The target was a cupin domain-containing protein from Leyella lascolaii.

Target sequence: MRKADLNSIAPQPTSHGCGMKRVLVSNGDVSSPVTQIAVTSLVKGERTGRHSHPTMDEFFLVRRGSIRITVGEDTEVFGADGFVSVPAGTAHEMEAVTDCEILTIGCAVV

Starting minibinder sequence: MSEEDEKYFTEEEAKVKRAIELLMERIPPELYPDLYEEYVELFKAFKEGKLSEEERKEKFKKLKRVHYELAGIEADLV

The two are predicted to dock like this:
Amino acid sequence: MRKADLNSIAPQPTSHGCGMKRVLVSNGDVSSPVTQIAVTSLVKGERTGRHSHPTMDEFFLVRRGSIRITVGEDTEVFGADGFVSVPAGTAHEMEAVTDCEILTIGCAVV
Amino acid sequence: MSEEDEKYFTEEEAKVKRAIELLMERIPPELYPDLYEEYVELFKAFKEGKLSEEERKEKFKKLKRVHYELAGIEADLV
Repeated sequence: MRKADLNSIAPQPTSHGCGMKRVLVSNGDVSSPVTQIAVTSLVKGERTGRHSHPTMDEFFLVRRGSIRITVGEDTEVFGADGFVSVPAGTAHEMEAVTDCEILTIGCAVV
Repeated sequence: MSEEDEKYFTEEEAKVKRAIELLMERIPPELYPDLYEEYVELFKAFKEGKLSEEERKEKFKKLKRVHYELAGIEADLV
């Protein structure tokens, strides 16, 4: 059984040059194709660059605040409980409209 | 799937091999030295063609694991 208290996890920087994440699950913790389950925090105005993951699906659930997410050519602002999935190979980017927290799940696929 | 891949790998195995190679093109090599060594040994074992059915199944599980770990590393880079 894997269990954790999110408030007890020390945040670490993301690879995007902005934002912090608290990792709940890494691939080493599971036997499935889950790459990571993490909560990512962004400060208002922070943004990721446009990127894609050729062999990984990603799933994002907004926990609080609001964030602009572009998937392919479609842009939408998501508030709390907003959800979007990004298929492997699909370009995406994000911009925090307010301070926000996002549950992020990655799953490897071929 | 390349012609070489068809000689040595099932379709399923070749997809995993291709995914690994795509990720290695995107990740700086210094971030996965142990995974690279493991991949090379697995690839060599498949190409030698001497694996029993049970050994091949075990090594394919390891090949899938290499893919999953690289995908996690790549996800952290962008």

All structures and outcomes described here were computed, and none was tested by experiment.

## Mutant 1: H67W

When H67W was applied to the starting binder, binding was predicted to weaken. H67, in helix 4, had rested against the target's T55 and formed a hydrogen bond with it. The mutant could not be placed confidently on the target. The larger tryptophan may have been unable to reproduce histidine's close polar fit.

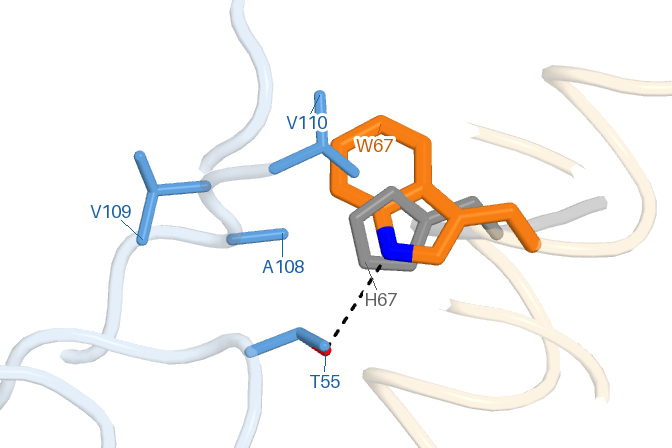
H67W, with the old side chain in gray, the new one in orange, and target residues T55, A108, V109 and V110 in blue. Each close-up shows one of several predicted models, with close polar atoms joined by dashes; the text follows the consensus of the predictions, so the two can differ.

## Mutant 2: L23Y

L23Y made the starting design a worse binder in the prediction. L23, in helix 2, had only grazed the target's P54 and T55. A light contact need not mean room for an aromatic ring, although no reliable complex emerged to show a clash.

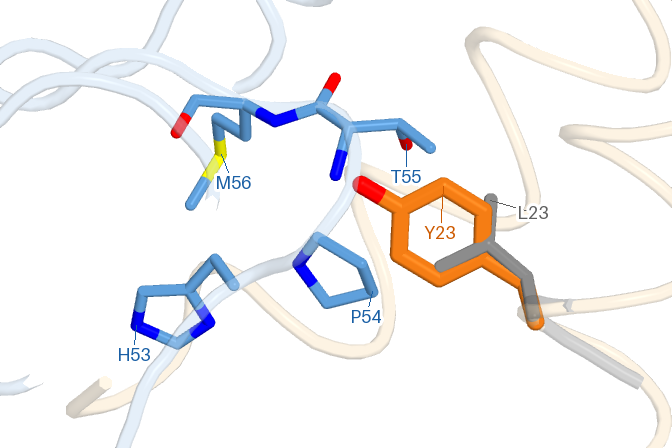
L23Y laid onto the earlier design's pose, beside target residues H53, P54, T55 and M56.

## Mutant 3: A19V

The A19V mutation compromised predicted affinity. The methyl group of A19, in helix 2, had sat against the target's T55. Branched valine may have needed more space than was available, but the mutant's binding geometry was uncertain.

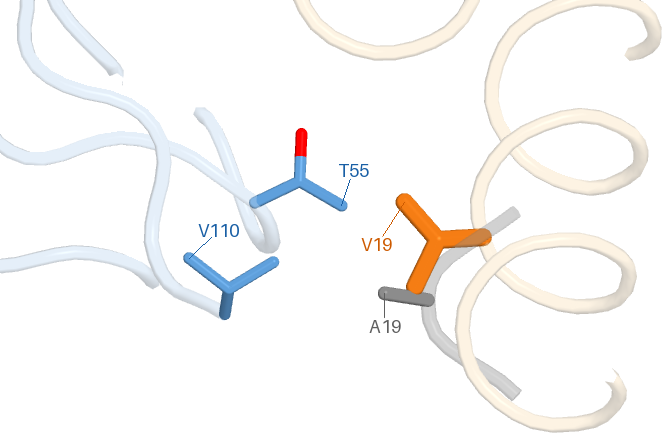
A19V with target residues T55 and V110.

## Mutant 4: E74L

Predicted binding under E74L was severely impaired. E74, in helix 4, had both leaned on and hydrogen-bonded to the target's H53. Leucine's side chain cannot form that bond, a plausible reason for the loss, though no dependable pose was found.

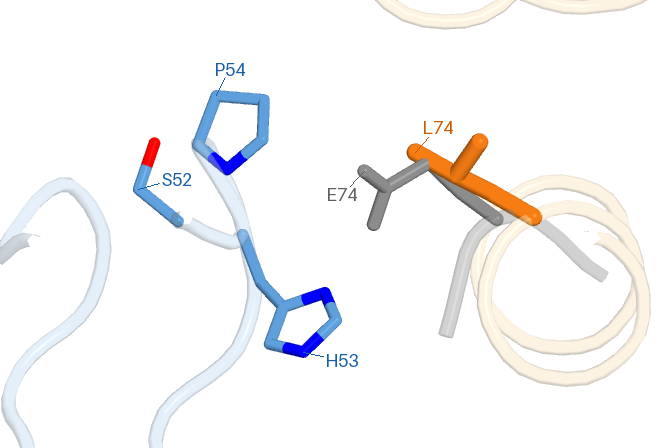
E74L near target residues S52, H53 and P54.

## Mutant 5: E74S

Given E74S, modelled binding dropped, and the binder's placement was again unresolved. Serine was less damaging than leucine, but was probably too short to reach the target's H53 as glutamate had. Together, the two mutants suggested that this position needed both polarity and length.

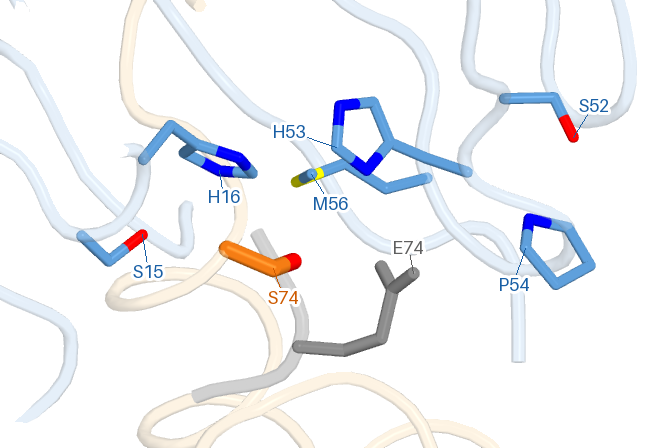
E74S among target residues including S15, H16, H53 and M56.

## Mutant 6: A19T

For A19T, the prediction was reduced binding. Threonine offered a hydroxyl group where alanine had met the target's T55, yet gave no trustworthy complex. Threonine and valine both branch next to the backbone, so their shared result pointed to shape, or poorer helix formation, more than polarity.

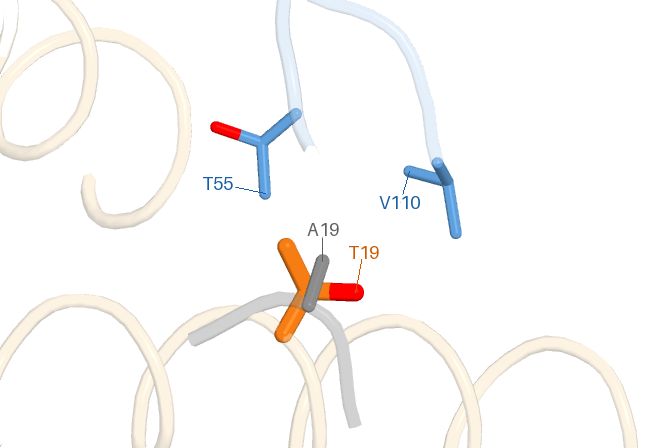
A19T beside target residues T55 and V110.

## Mutant 7: A75G

With A75G applied, binding was expected to strengthen. A75, in helix 4, had pressed against the target's M56, whereas glycine only brushed target residues S15, H53 and M56. The binder's K15 also lost its contact with the target's V110.

These lighter contacts did not explain the gain; perhaps glycine let the end of the helix settle more comfortably. This mutant replaced the starting design as the best design so far.

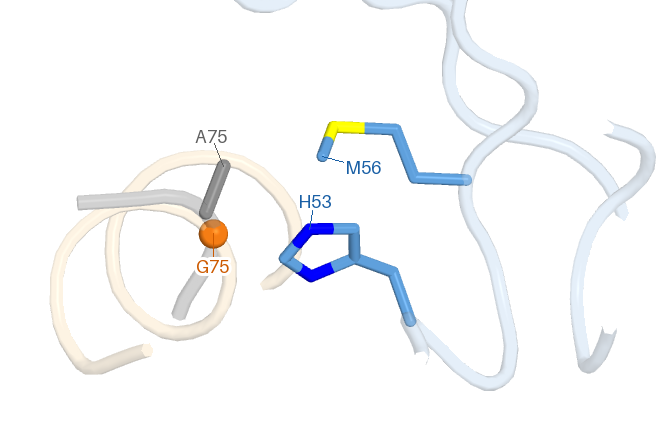
A75G with target residues H53 and M56.

## Mutant 8: Y68A

Adding Y68A to the A75G design made little difference to computed binding, and it was not kept. Y68, in helix 4, had covered the target's S32, P33 and A108, while alanine just reached target residues N27, T35 and A108. Elsewhere, the binder's E69 settled against the target's N27, and the binder's R65 lost a hydrogen bond to the backbone of target V30. Despite its broad contact, the ring appeared dispensable.

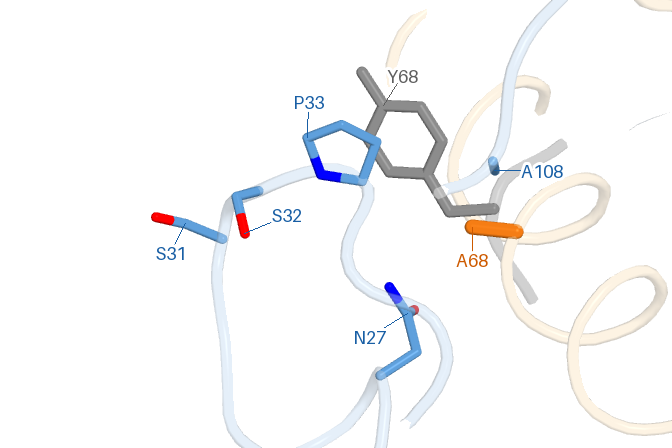
Y68A near target residues N27, S31, S32, P33 and A108.

## Mutant 9: E69R

The E69R mutation boosted predicted affinity over A75G alone. In helix 4, glutamate had scarcely met the target's N27, whereas the longer arginine lay against it. The binder's R65 again lost its hydrogen bond to the target's V30 backbone.

Similar contact changes had accompanied Y68A without benefit, so arginine's reach or positive charge may also have mattered. The best design so far now carried A75G and E69R.

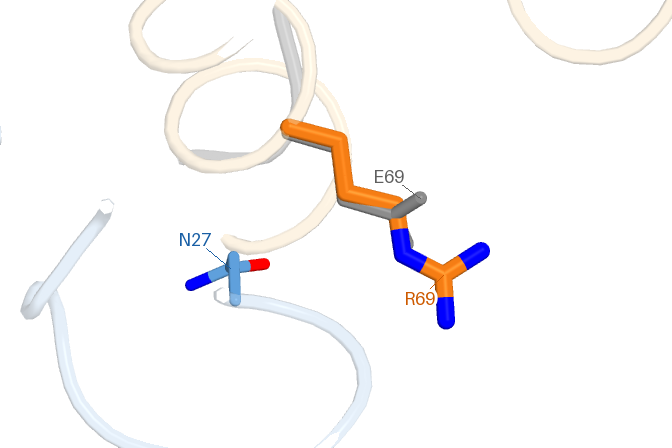
E69R beside target residue N27.

## Mutant 10: A71S

Under A71S, modelled binding was impaired relative to the best design so far. A71, in helix 4, had lightly contacted the target's T35, T55, M56 and A108. Serine formed a hydrogen bond to the target's T55 backbone. A hydroxyl group must shed water to enter a partly nonpolar site, and the new bond may not have repaid that cost.

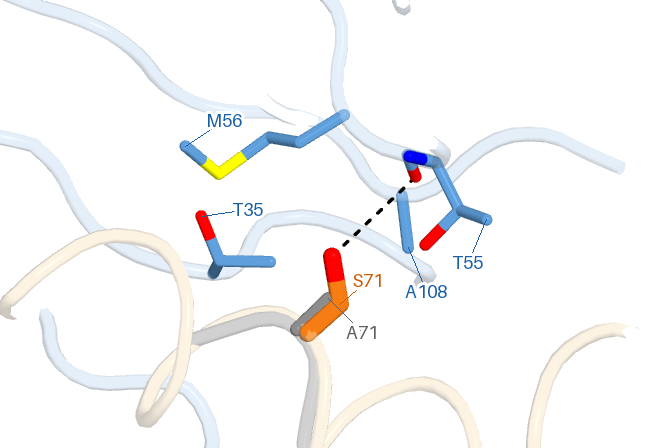
A71S with target residues T35, T55, M56 and A108.

## Mutant 11: K15A

Given K15A, predicted binding stayed about level. K15, in helix 2, was back against the target's V110 in the best design so far, and alanine maintained that contact. Neither lysine's length nor its charge seemed necessary beside this nonpolar residue. The mutation was not carried forward.

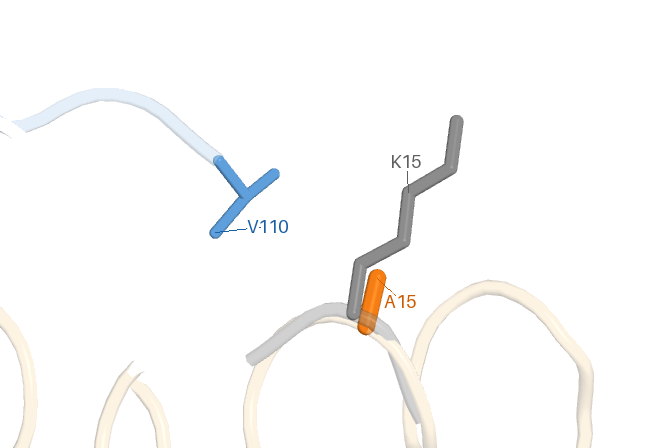
K15A next to target residue V110.

## Mutant 12: L23K

For L23K, the prediction was greatly reduced binding. Leucine had skimmed the target's P54 and T55, and with lysine no convincing arrangement of the two proteins emerged. Since tyrosine had also fared worse, leucine's shape and nonpolar character may have supported the interface or the binder's own fold.

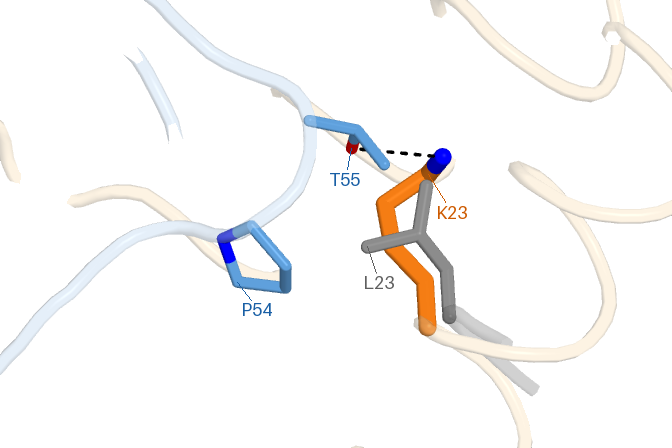
L23K near target residues P54 and T55.

## Mutant 13: A71I

When A71I was introduced, binding was predicted to weaken sharply. Isoleucine turned alanine's faint contacts with the target's T35, M56 and A108 into firm ones. Binder residues L23, Y68 and V78 also gained packing against target residues P54, N27 and T40, respectively.

However, the binder's E74 lost its hydrogen bond to the target's H53, and binder residues Y68 and V78 lost their packing against target S32 and H51. The added bulk probably shifted the binder, trading useful contacts for poorer ones.

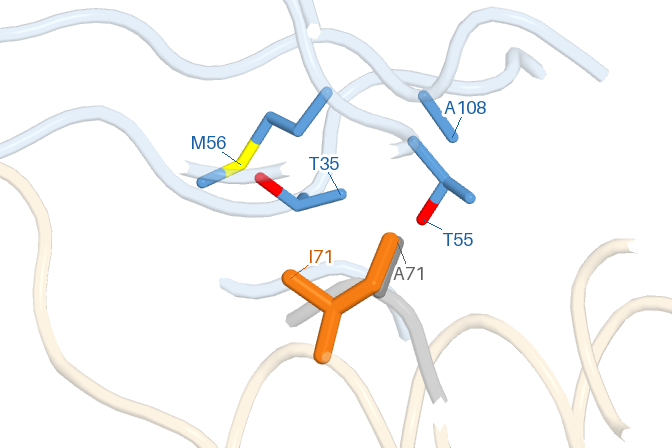
A71I among target residues T35, T55, M56 and A108.

## Mutant 14: D76Y

D76Y left the binder's computed affinity much as it was. D76, in helix 4, had formed a salt bridge with the target's K21 and a backbone hydrogen bond to the target's S15. Tyrosine instead lay across target residues T35, Q36 and M56, while the binder's V78 came away from the target's H51. Aromatic packing may have offset these losses, and aspartate was retained.

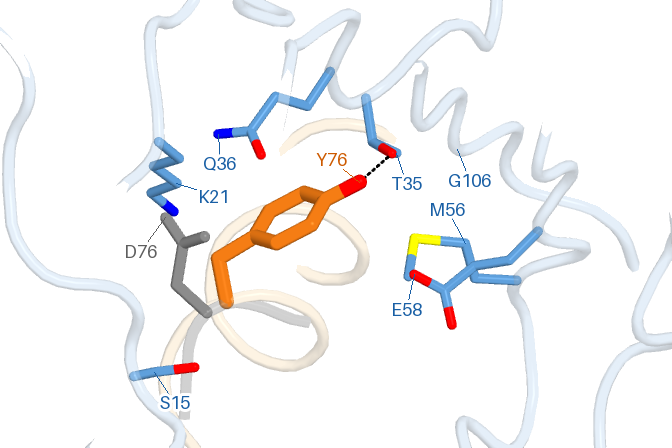
D76Y with target residues including S15, K21, T35, Q36 and M56.

## Mutant 15: V78F

The V78F mutation left predicted affinity about the same and was not adopted. V78, in the binder's terminal loop, had rested on the target's H51. Phenylalanine replaced that packing with a backbone hydrogen bond to the same residue, suggesting that the chain end could adjust to either side chain.

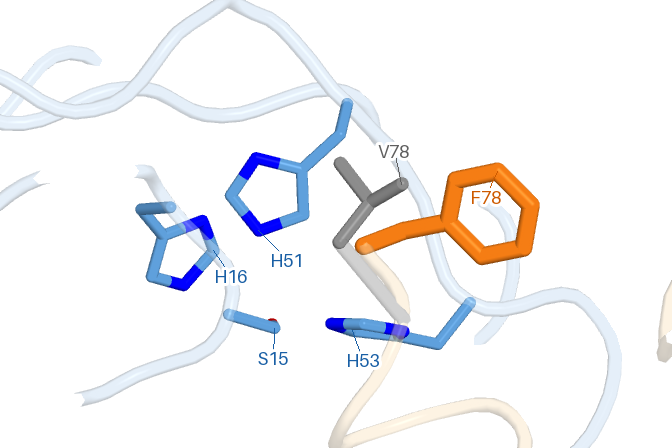
V78F near target residues S15, H16, H51 and H53.

## Mutant 16: G72T

Predicted binding under G72T was improved. G72, in helix 4, had made only a glancing contact with the target's T35. Threonine fitted against both N27 and T35 of the target, probably filling a gap with a modest side chain suited to those polar neighbours. The mutation was kept.

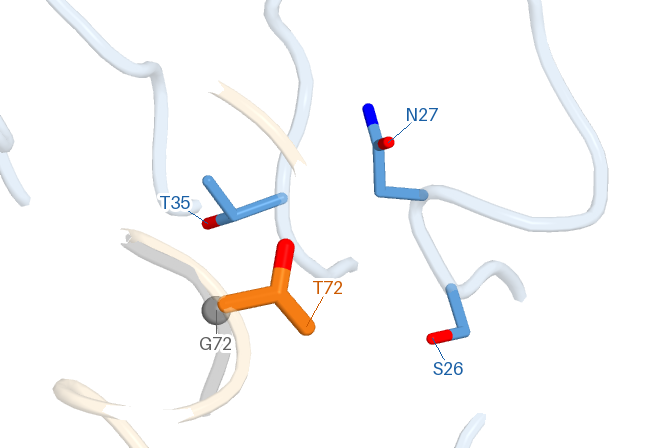
G72T with target residues S26, N27 and T35.

## The resulting design

The best design overall combined A75G, E69R and G72T, and was predicted to bind far better than the starting design, with a confidently modelled interface.

Final sequence: MSEEDEKYFTEEEAKVKRAIELLMERIPPELYPDLYEEYVELFKAFKEGKLSEEERKEKFKKLKRVHYRLATIEGDLV

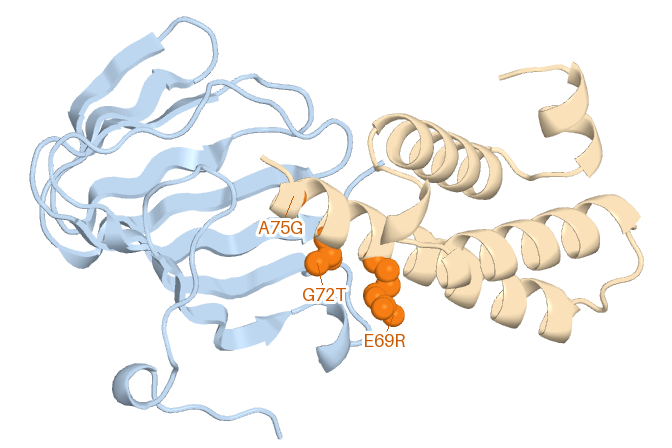
The whole final complex, with the target in pale blue, the binder in pale orange, and side chains that differ from the start as orange spheres.

## What the predictions favored

Binder helices 2 and 4 carried the interface around the target's loop from H51 to T55. The predictions favored small A19 and hydrogen-bonding H67 against target T55, leucine at binder position 23, and long, polar E74 reaching target H53. The binder's L22 and R26 met target P54, and R26 bonded to the target's S52 backbone, though neither binder position was varied.

Helix 4 did best with long, positive R69 and compact T72 against target N27, alanine at position 71 and glycine at 75. Binder positions 15, 68, 76 and 78 each tolerated the one replacement tried.

The predictions argued against branched side chains at binder position 19, tyrosine or lysine at 23, tryptophan at 67, and leucine or serine at 74. They also disfavored bulk or a hydroxyl group at 71, even when it brought new contacts.